# Redesigning a Minibinder for an Escherichia coli Tail Fiber Assembly Protein

The binder covered a largely helical surface of the Escherichia coli tail fiber assembly protein, where leucines lay among polar and charged side chains. All structures and changes in binding described here were computed, not measured.

Target sequence: VWDIWNGEKWVTDTERQRTAELATARQQRQERVEQAMKSIDLINLKLRAGRSLTPDETAKLNAVLDYIDELNALDISTAPEISWPEAPQSLAG

Starting minibinder, 89 residues: SESEEEIAARLKRRLERRIRRAGRNPEELSYFELFLFLNILFNNLGFEDPAFRREYDRLIERVKTDEDYKRNRKAYIELFRRMMERRES

Predicted complex (target, then binder):
């Protein structure tokens, strides 16, 4: 409950409610980004070892980075009603 | 019908464009993205300057924990920025 006393009556503190909704949206975005990053940990490890990627690995990398870009570009001002981008199939596998 | 080599080249060019775009605002990159893009530049896109490689290797040696990363994040960003500037010249 976000009601505050304004000197005459109790009213909803929409700024506190708004702030909480935006904070939740930012957390949900971060969780999705972190999951996406974990899905390519092995690709990054392979690159760090000085090895070249296969075309399949490169395609997965591009798809995951596209998804992260979509997440980071998302307008979260619509919170709590957010249309989250669909995760690439490679995250599920 | 596109060959495996042609597919790889197309996908590699796409990665290069992405990294070039990110290089415009490297302070907005996560540690994961910085690490990934540096690894791609050195090992997949052929950045071959040994002084930059030695600097990267020294940073990796210093970063063992999340706290090490936080203390060294700025150094990773500046390395990436300087590499992108060198690549653009």

The binder's first helix lay along the target from Pro55 to Asp69, and its second reached from the target's Met37 to Gly50.

## Glu4Trp and Ser30Asp

It seemed that Glu4Trp and Ser30Asp left predicted affinity far lower. Glu4, in the binder's first helix, had only grazed the target's Pro55, and its loop residue Ser30 had no lasting contact. The mutant could not be placed reliably on the target, a result these sparse contacts did not explain.

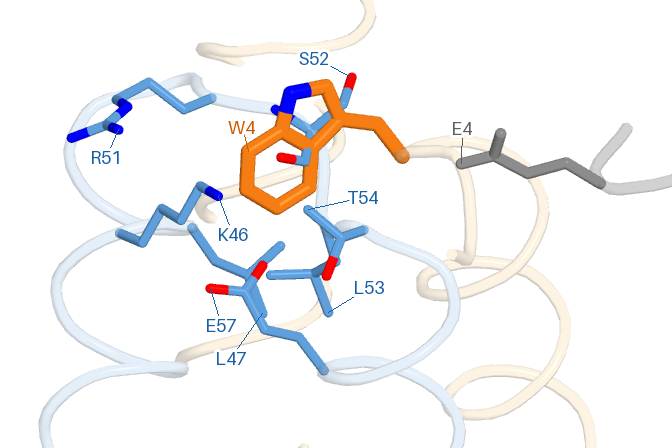
Glu4Trp overlaid on the earlier pose near the target's Leu53 and Thr54, with the old side chain gray, the new one orange and target residues blue. Here and below, any dashes link polar atoms that lie close in one sampled model; only those that persist from model to model count as bonds in the text.

## Leu15Gln and Arg18Phe

The mutant carrying Leu15Gln and Arg18Phe was predicted to bind far less well than the starting design, and its position was uncertain. In the first helix, Leu15 had packed against the target's Thr58, Leu61 and Asn62, while Arg18 formed salt bridges with the target's Asp66 and Asp69. Glutamine made a hydrophobic contact polar and phenylalanine removed the charge, so either could have been responsible.

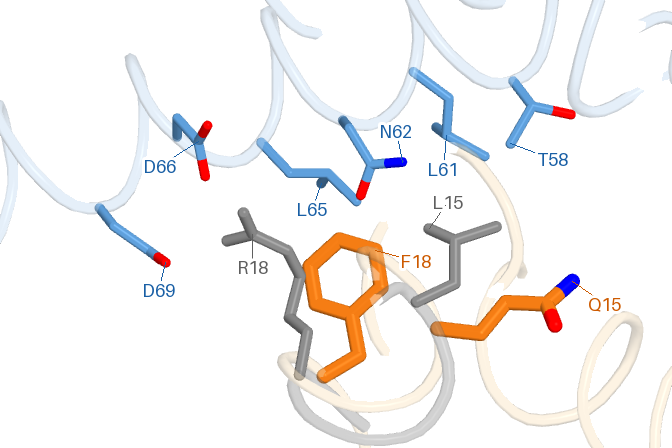
Leu15Gln and Arg18Phe overlaid on the earlier pose near the target's Leu61, Asp66 and Asp69.

## Leu11Glu, Arg14Lys and Leu15Ala

When Leu11Glu, Arg14Lys and Leu15Ala were made, predicted recognition deteriorated sharply. Leu11 had rested on the target's Pro55, Thr58 and Ala59, and Arg14 had paired with its Asp66. Lysine preserved that charge, but the first helix lost two leucines at once. No dependable model of the complex emerged to separate the effects.

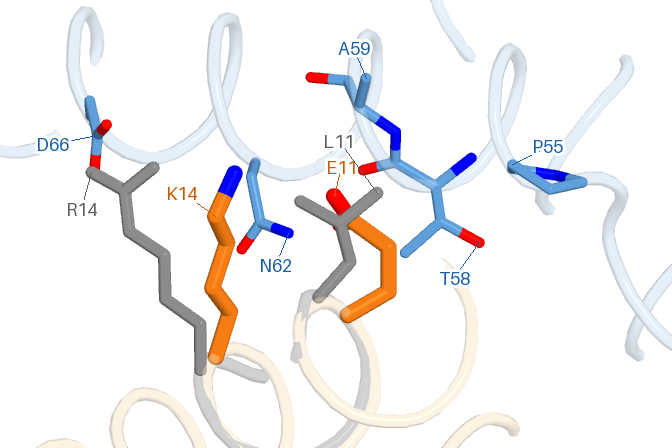
Leu11Glu and Arg14Lys overlaid on the earlier pose near the target's Thr58, Asn62 and Asp66.

## Phe37Ser and Asn43Asp

Phe37Ser and Asn43Asp appeared to leave computed affinity much lower, with no reliable placement. In the second helix, Phe37 had brushed the target's Leu65, and Asn43 had hydrogen-bonded to the backbone of its Leu47. Aspartate lacks asparagine's donor group and may have broken that bond, although losing the aromatic ring could also have disturbed the binder's fold.

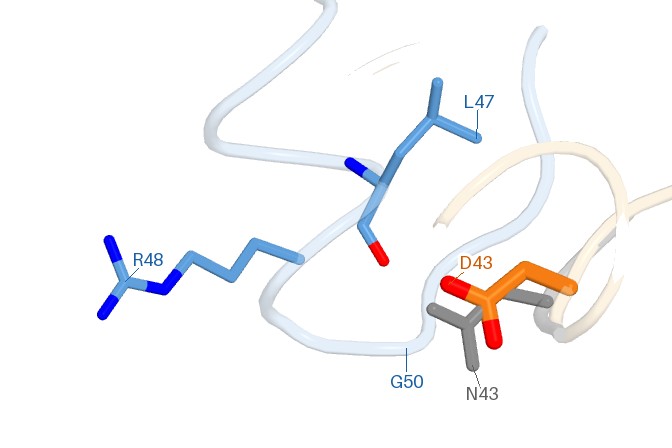
Asn43Asp overlaid on the earlier pose near the target's Leu47, Arg48 and Gly50.

## Arg14Lys and Phe35Tyr

The binder with Arg14Lys and Phe35Tyr outperformed the starting design in predicted binding. Lys14 retained the packing on the target's Asn62 and the salt bridge to Asp66. In the second helix, Tyr35 kept phenylalanine's contact with the target's Arg48 and also reached its Asn44, polar surroundings that may suit a hydroxyl-bearing ring. Both edits were carried forward.

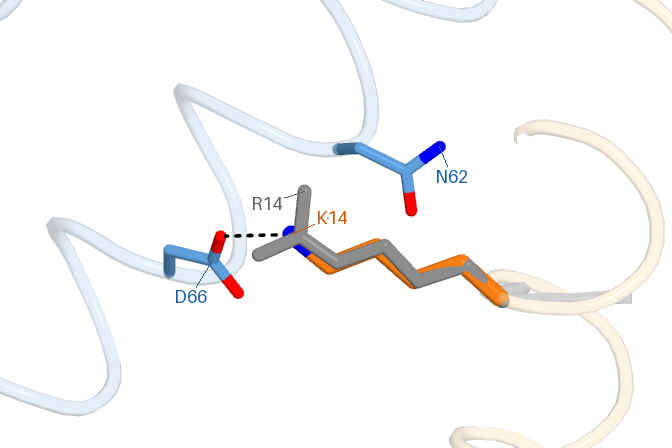
Arg14Lys beside the target's Asn62 and Asp66.

## Leu11Glu and Asn44Leu

Once Leu11Glu and Asn44Leu were added, predicted recognition improved, and both were kept. Glu11 preserved the packing on the target's Thr58 and Ala59 and the backbone hydrogen bond with Asn62, and gained a further hydrogen bond to Asn62. The binder's Asn44 had packed on the target's Leu47, whereas leucine lightly touched Leu47, Leu53 and Thr58, a mostly nonpolar neighborhood. Either edit might have helped.

With Glu11 and Lys14 both accepted, Leu15Ala became the likeliest culprit in the earlier triple mutant.

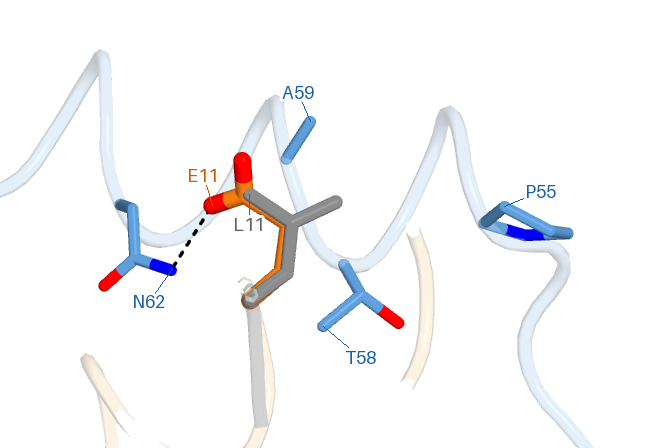
Leu11Glu beside the target's Thr58, Ala59 and Asn62.

## Glu16Leu and Tyr35Glu

It seemed that Glu16Leu and Tyr35Glu lowered predicted affinity. Binder position 16 had no stable contact with either side chain. Glu35 gained a salt bridge to the target's Arg48 but gave up tyrosine's packing on the target's Asn44. An exposed ion pair may have been poor compensation for the ring.

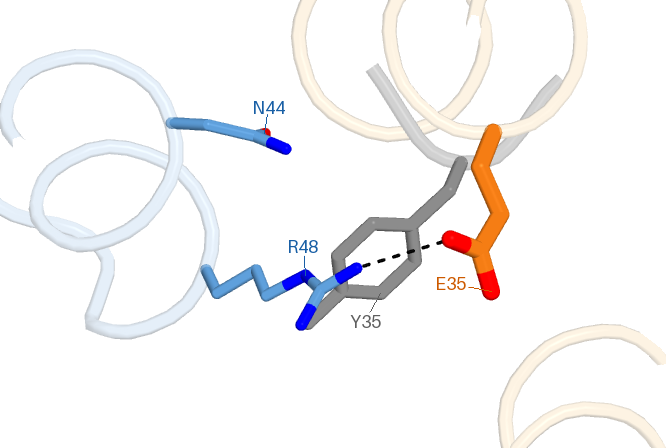
Tyr35Glu beside the target's Asn44 and Arg48.

## Leu15Asn and Asn39Asp

The mutant carrying Leu15Asn and Asn39Asp fell far short of the best design so far in predicted binding. Asn15 lost leucine's packing on the target's Leu61 and Asn62. In the second helix, Asp39 traded a hydrogen bond to the target's Asn44 for a salt bridge to Arg48. The binder shifted, moving its Glu11 off the target's Thr58 and Ala59 and near the like-charged Asp66. Again, a new ion pair apparently failed to offset the losses.

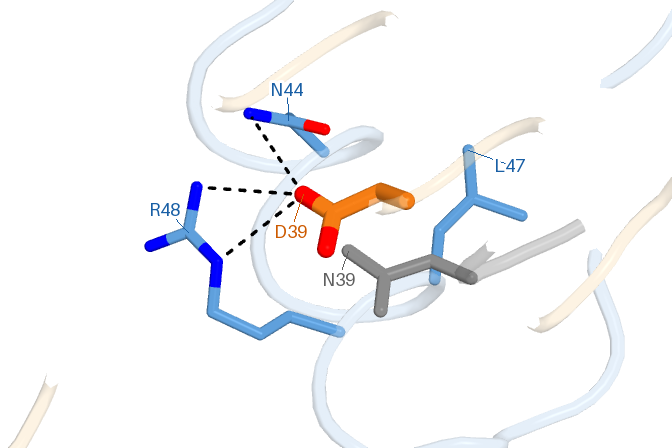
Asn39Asp beside the target's Asn44, Leu47 and Arg48.

## Glu11Leu, Arg18Leu and Leu36Ile

With Glu11Leu, Arg18Leu and Leu36Ile, predicted recognition deteriorated severely, and the binder had no trustworthy placement. Leucine could supply neither Glu11's side-chain hydrogen bond nor Arg18's salt bridges. In the second helix, Leu36 had fitted against the target's Asn44, Leu61 and Leu65, where isoleucine's different branching may have sat poorly.

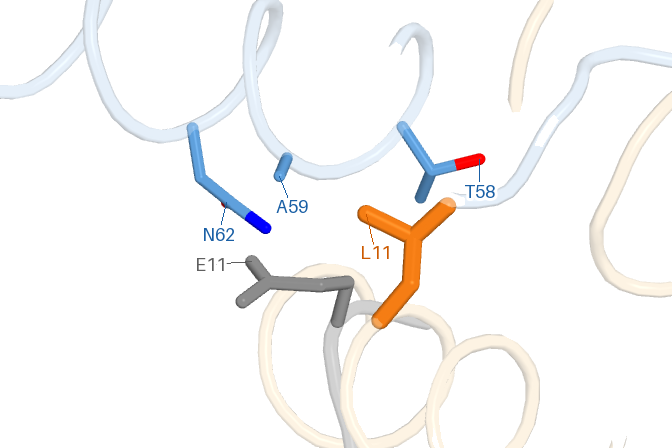
Glu11Leu overlaid on the earlier pose near the target's Thr58, Ala59 and Asn62.

## Leu15Ala, Phe32Lys and Asn72Leu

Leu15Ala, Phe32Lys and Asn72Leu appeared to leave computed affinity lower. Ala15 merely skimmed the target's Asn62 and no longer reached Leu61. In the second helix, Phe32 had packed on the target's Met37 and Ile40, but lysine only brushed Met37. Binder position 72 stayed outside the interface. New contacts elsewhere, including a salt bridge from the binder's Arg21 to the target's Asp69, seemingly could not replace the lost packing.

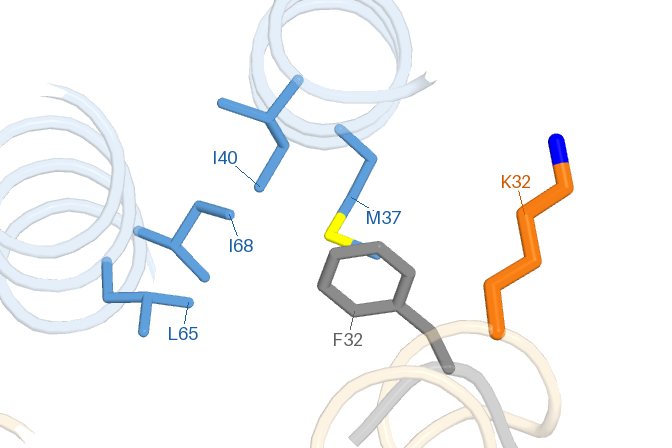
Phe32Lys near the target's Met37 and Ile40.

## Phe32Lys, Glu33Lys and Ile60Val

The binder with Phe32Lys, Glu33Lys and Ile60Val was predicted to outperform the best design so far, and all three edits were retained. Lys32 again gave up the ring's packing. Glu33 had no steady partner and, in the starting design, had lain near the target's like-charged Asp69; Lys33 formed a salt bridge with it. In the third helix, Val60 packed on the target's Arg48, which isoleucine had ceased to contact.

The charge reversal offered a plausible, though not isolated, explanation. The tolerance of Lys32 also cast further suspicion on Leu15Ala in the preceding mutant.

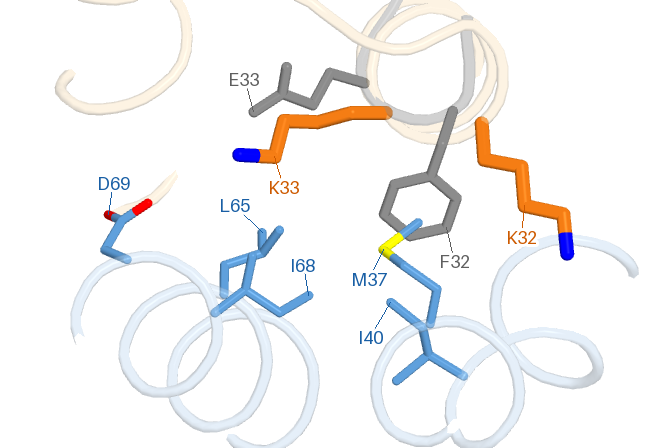
Phe32Lys and Glu33Lys near the target's Met37, Ile40 and Asp69.

## Glu11Lys and Leu36Met

When Glu11Lys and Leu36Met were made, predicted recognition worsened greatly. Lys11 kept its packing and backbone hydrogen bond but lost the additional bond to the target's Asn62. Met36 still touched the target's Asn44 and Leu65, but exchanged Leu61 for Ile40. The lost bond, or a flexible side chain leaving Leu61 less covered, might have accounted for the decline.

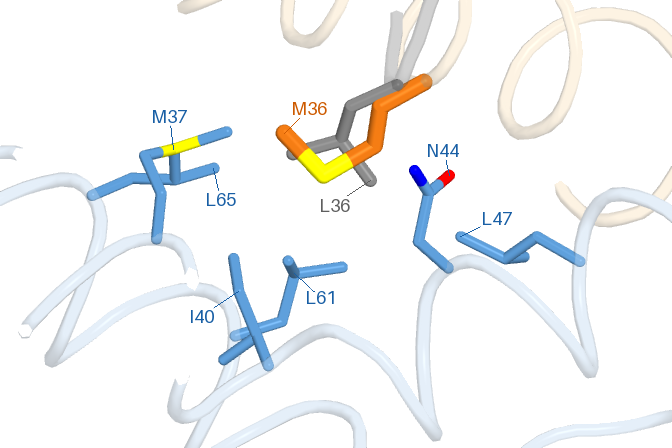
Leu36Met among the target's Ile40, Asn44, Leu61 and Leu65.

## Arg73Tyr and Arg86Val

It seemed that Arg73Tyr and Arg86Val left predicted affinity about where it was. Both lay in the binder's fourth helix, without lasting target contacts before or after. Neither was adopted.

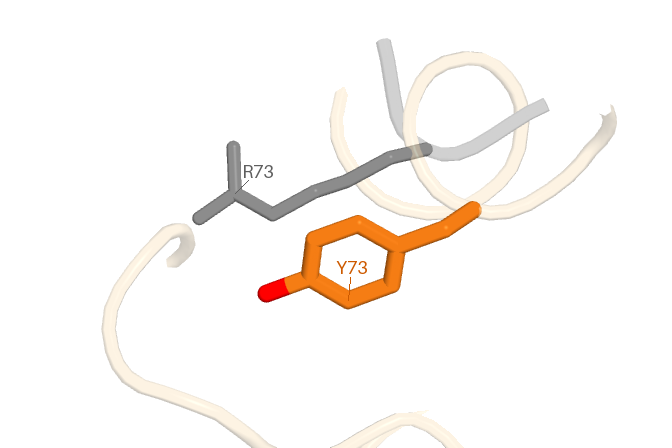
Arg73Tyr, with no target residue close enough to be drawn.

## Ala51Glu and Val63Ala

The mutant carrying Ala51Glu and Val63Ala roughly matched the best design so far in predicted binding and was set aside. Neither binder position, 51 in the third helix or 63 in a loop, engaged the target with either side chain.

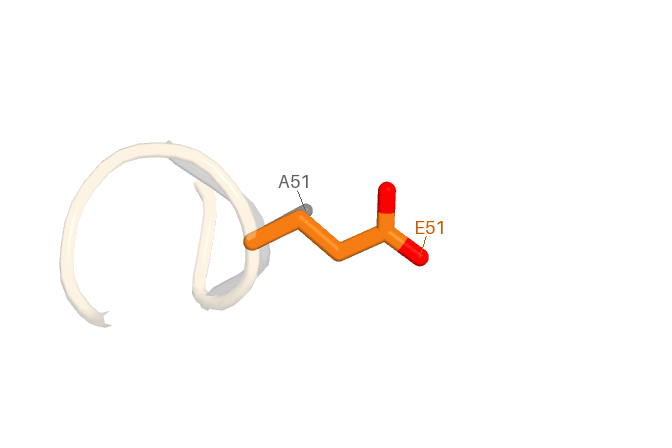
Ala51Glu, with no target residue near enough to appear.

## Lys32Leu, Phe37Ile and Ile40Pro

With Lys32Leu, Phe37Ile and Ile40Pro, predicted recognition deteriorated steeply. Leu32 packed on the target's Met37, but Ile37 lost phenylalanine's hold on Leu65, and Pro40 moved from the target's Leu61 to Leu47. The binder's Tyr35 and Leu36 also lost the target's Asn44. Proline cannot donate a backbone hydrogen bond and may have distorted the second helix.

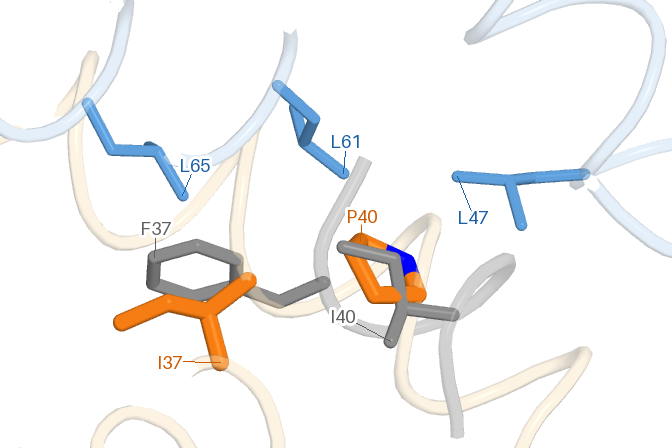
Phe37Ile and Ile40Pro near the target's Leu47, Leu61 and Leu65.

## Arg18Asn, Phe37Tyr and Leu44Thr

Arg18Asn, Phe37Tyr and Leu44Thr appeared to reduce computed affinity. Short, neutral Asn18 lost the salt bridges to the target's Asp66 and Asp69, although the binder's Arg21 picked up Asp69. Tyr37 preserved the packing on the target's Leu65, while Thr44 lost leucine's contact with Leu53. Positions 18 and 44 were therefore the likelier causes.

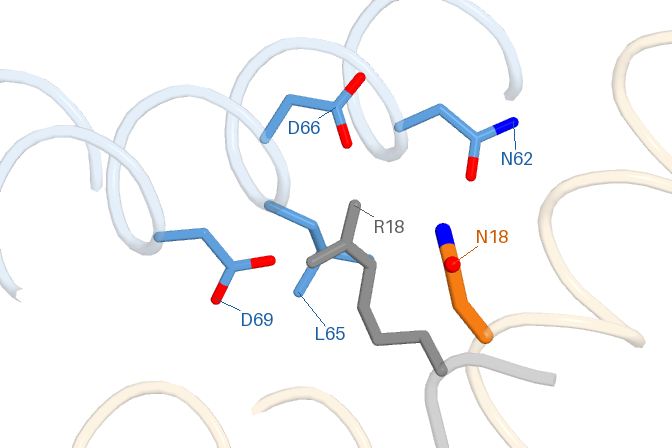
Arg18Asn near the target's Asn62, Leu65, Asp66 and Asp69.

## Ile7Phe and Tyr35Trp

The binder with Ile7Phe and Tyr35Trp was predicted to bind about as well as the best design so far, which it did not replace. In the first helix, Phe7 packed on the target's Pro55 and Ala59, where isoleucine had only grazed Pro55. Trp35 had a looser contact than tyrosine with the target's Asn44. The effects may have cancelled, or both may have been small.

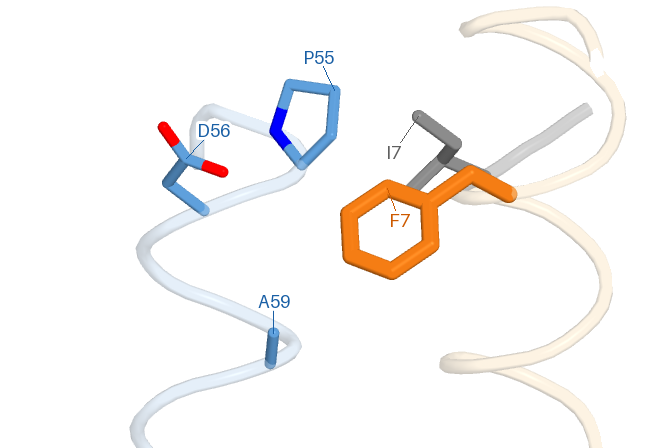
Ile7Phe beside the target's Pro55, Asp56 and Ala59.

## The Resulting Design

The best design overall combined Leu11Glu, Arg14Lys, Phe32Lys, Glu33Lys, Phe35Tyr, Asn44Leu and Ile60Val. It was predicted to bind far better than the starting design, with a confidently modelled interface.

Final sequence: SESEEEIAAREKRKLERRIRRAGRNPEELSYKKLYLFLNILFNLLGFEDPAFRREYDRLVERVKTDEDYKRNRKAYIELFRRMMERRES

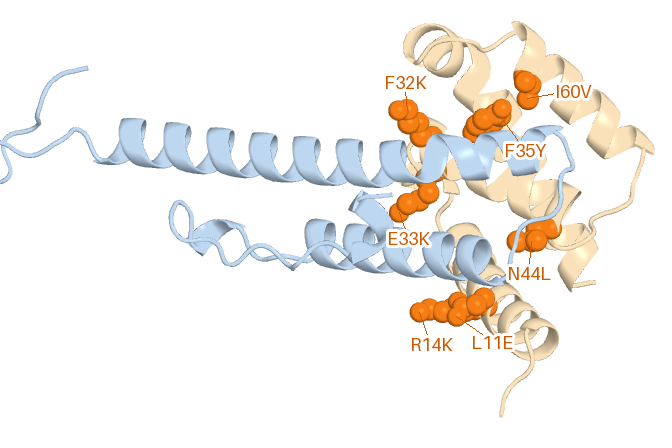
The final complex, with the target pale blue, the binder pale orange and the altered side chains as orange spheres.

## What the Target Asks of a Binder

Because edits came in groups, the preferences at single positions were inferred. The predictions favored hydrophobic cover for the target's Leu61 and Leu65, supplied by the binder's Leu15, Leu36, Ile40 and aromatic residue 37, with Leu44 against the target's Leu53. They favored positive side chains at binder positions 14, 18 and 33, facing the target's Asp66 and Asp69.

Polar contacts completed the modelled interface. The binder's Glu11, Asn39 and Asn43 hydrogen-bonded to the target's Asn62, Asn44 and Leu47 backbone, respectively, while Tyr35 rested on the target's Asn44 and Val60 on Arg48.

The predictions counted against small or polar residues at binder position 15, an uncharged residue at 18, replacements for Leu36 and proline in the second helix. They also disfavored mutants with acids at 35, 39 or 43, even where these paired with the target's Arg48.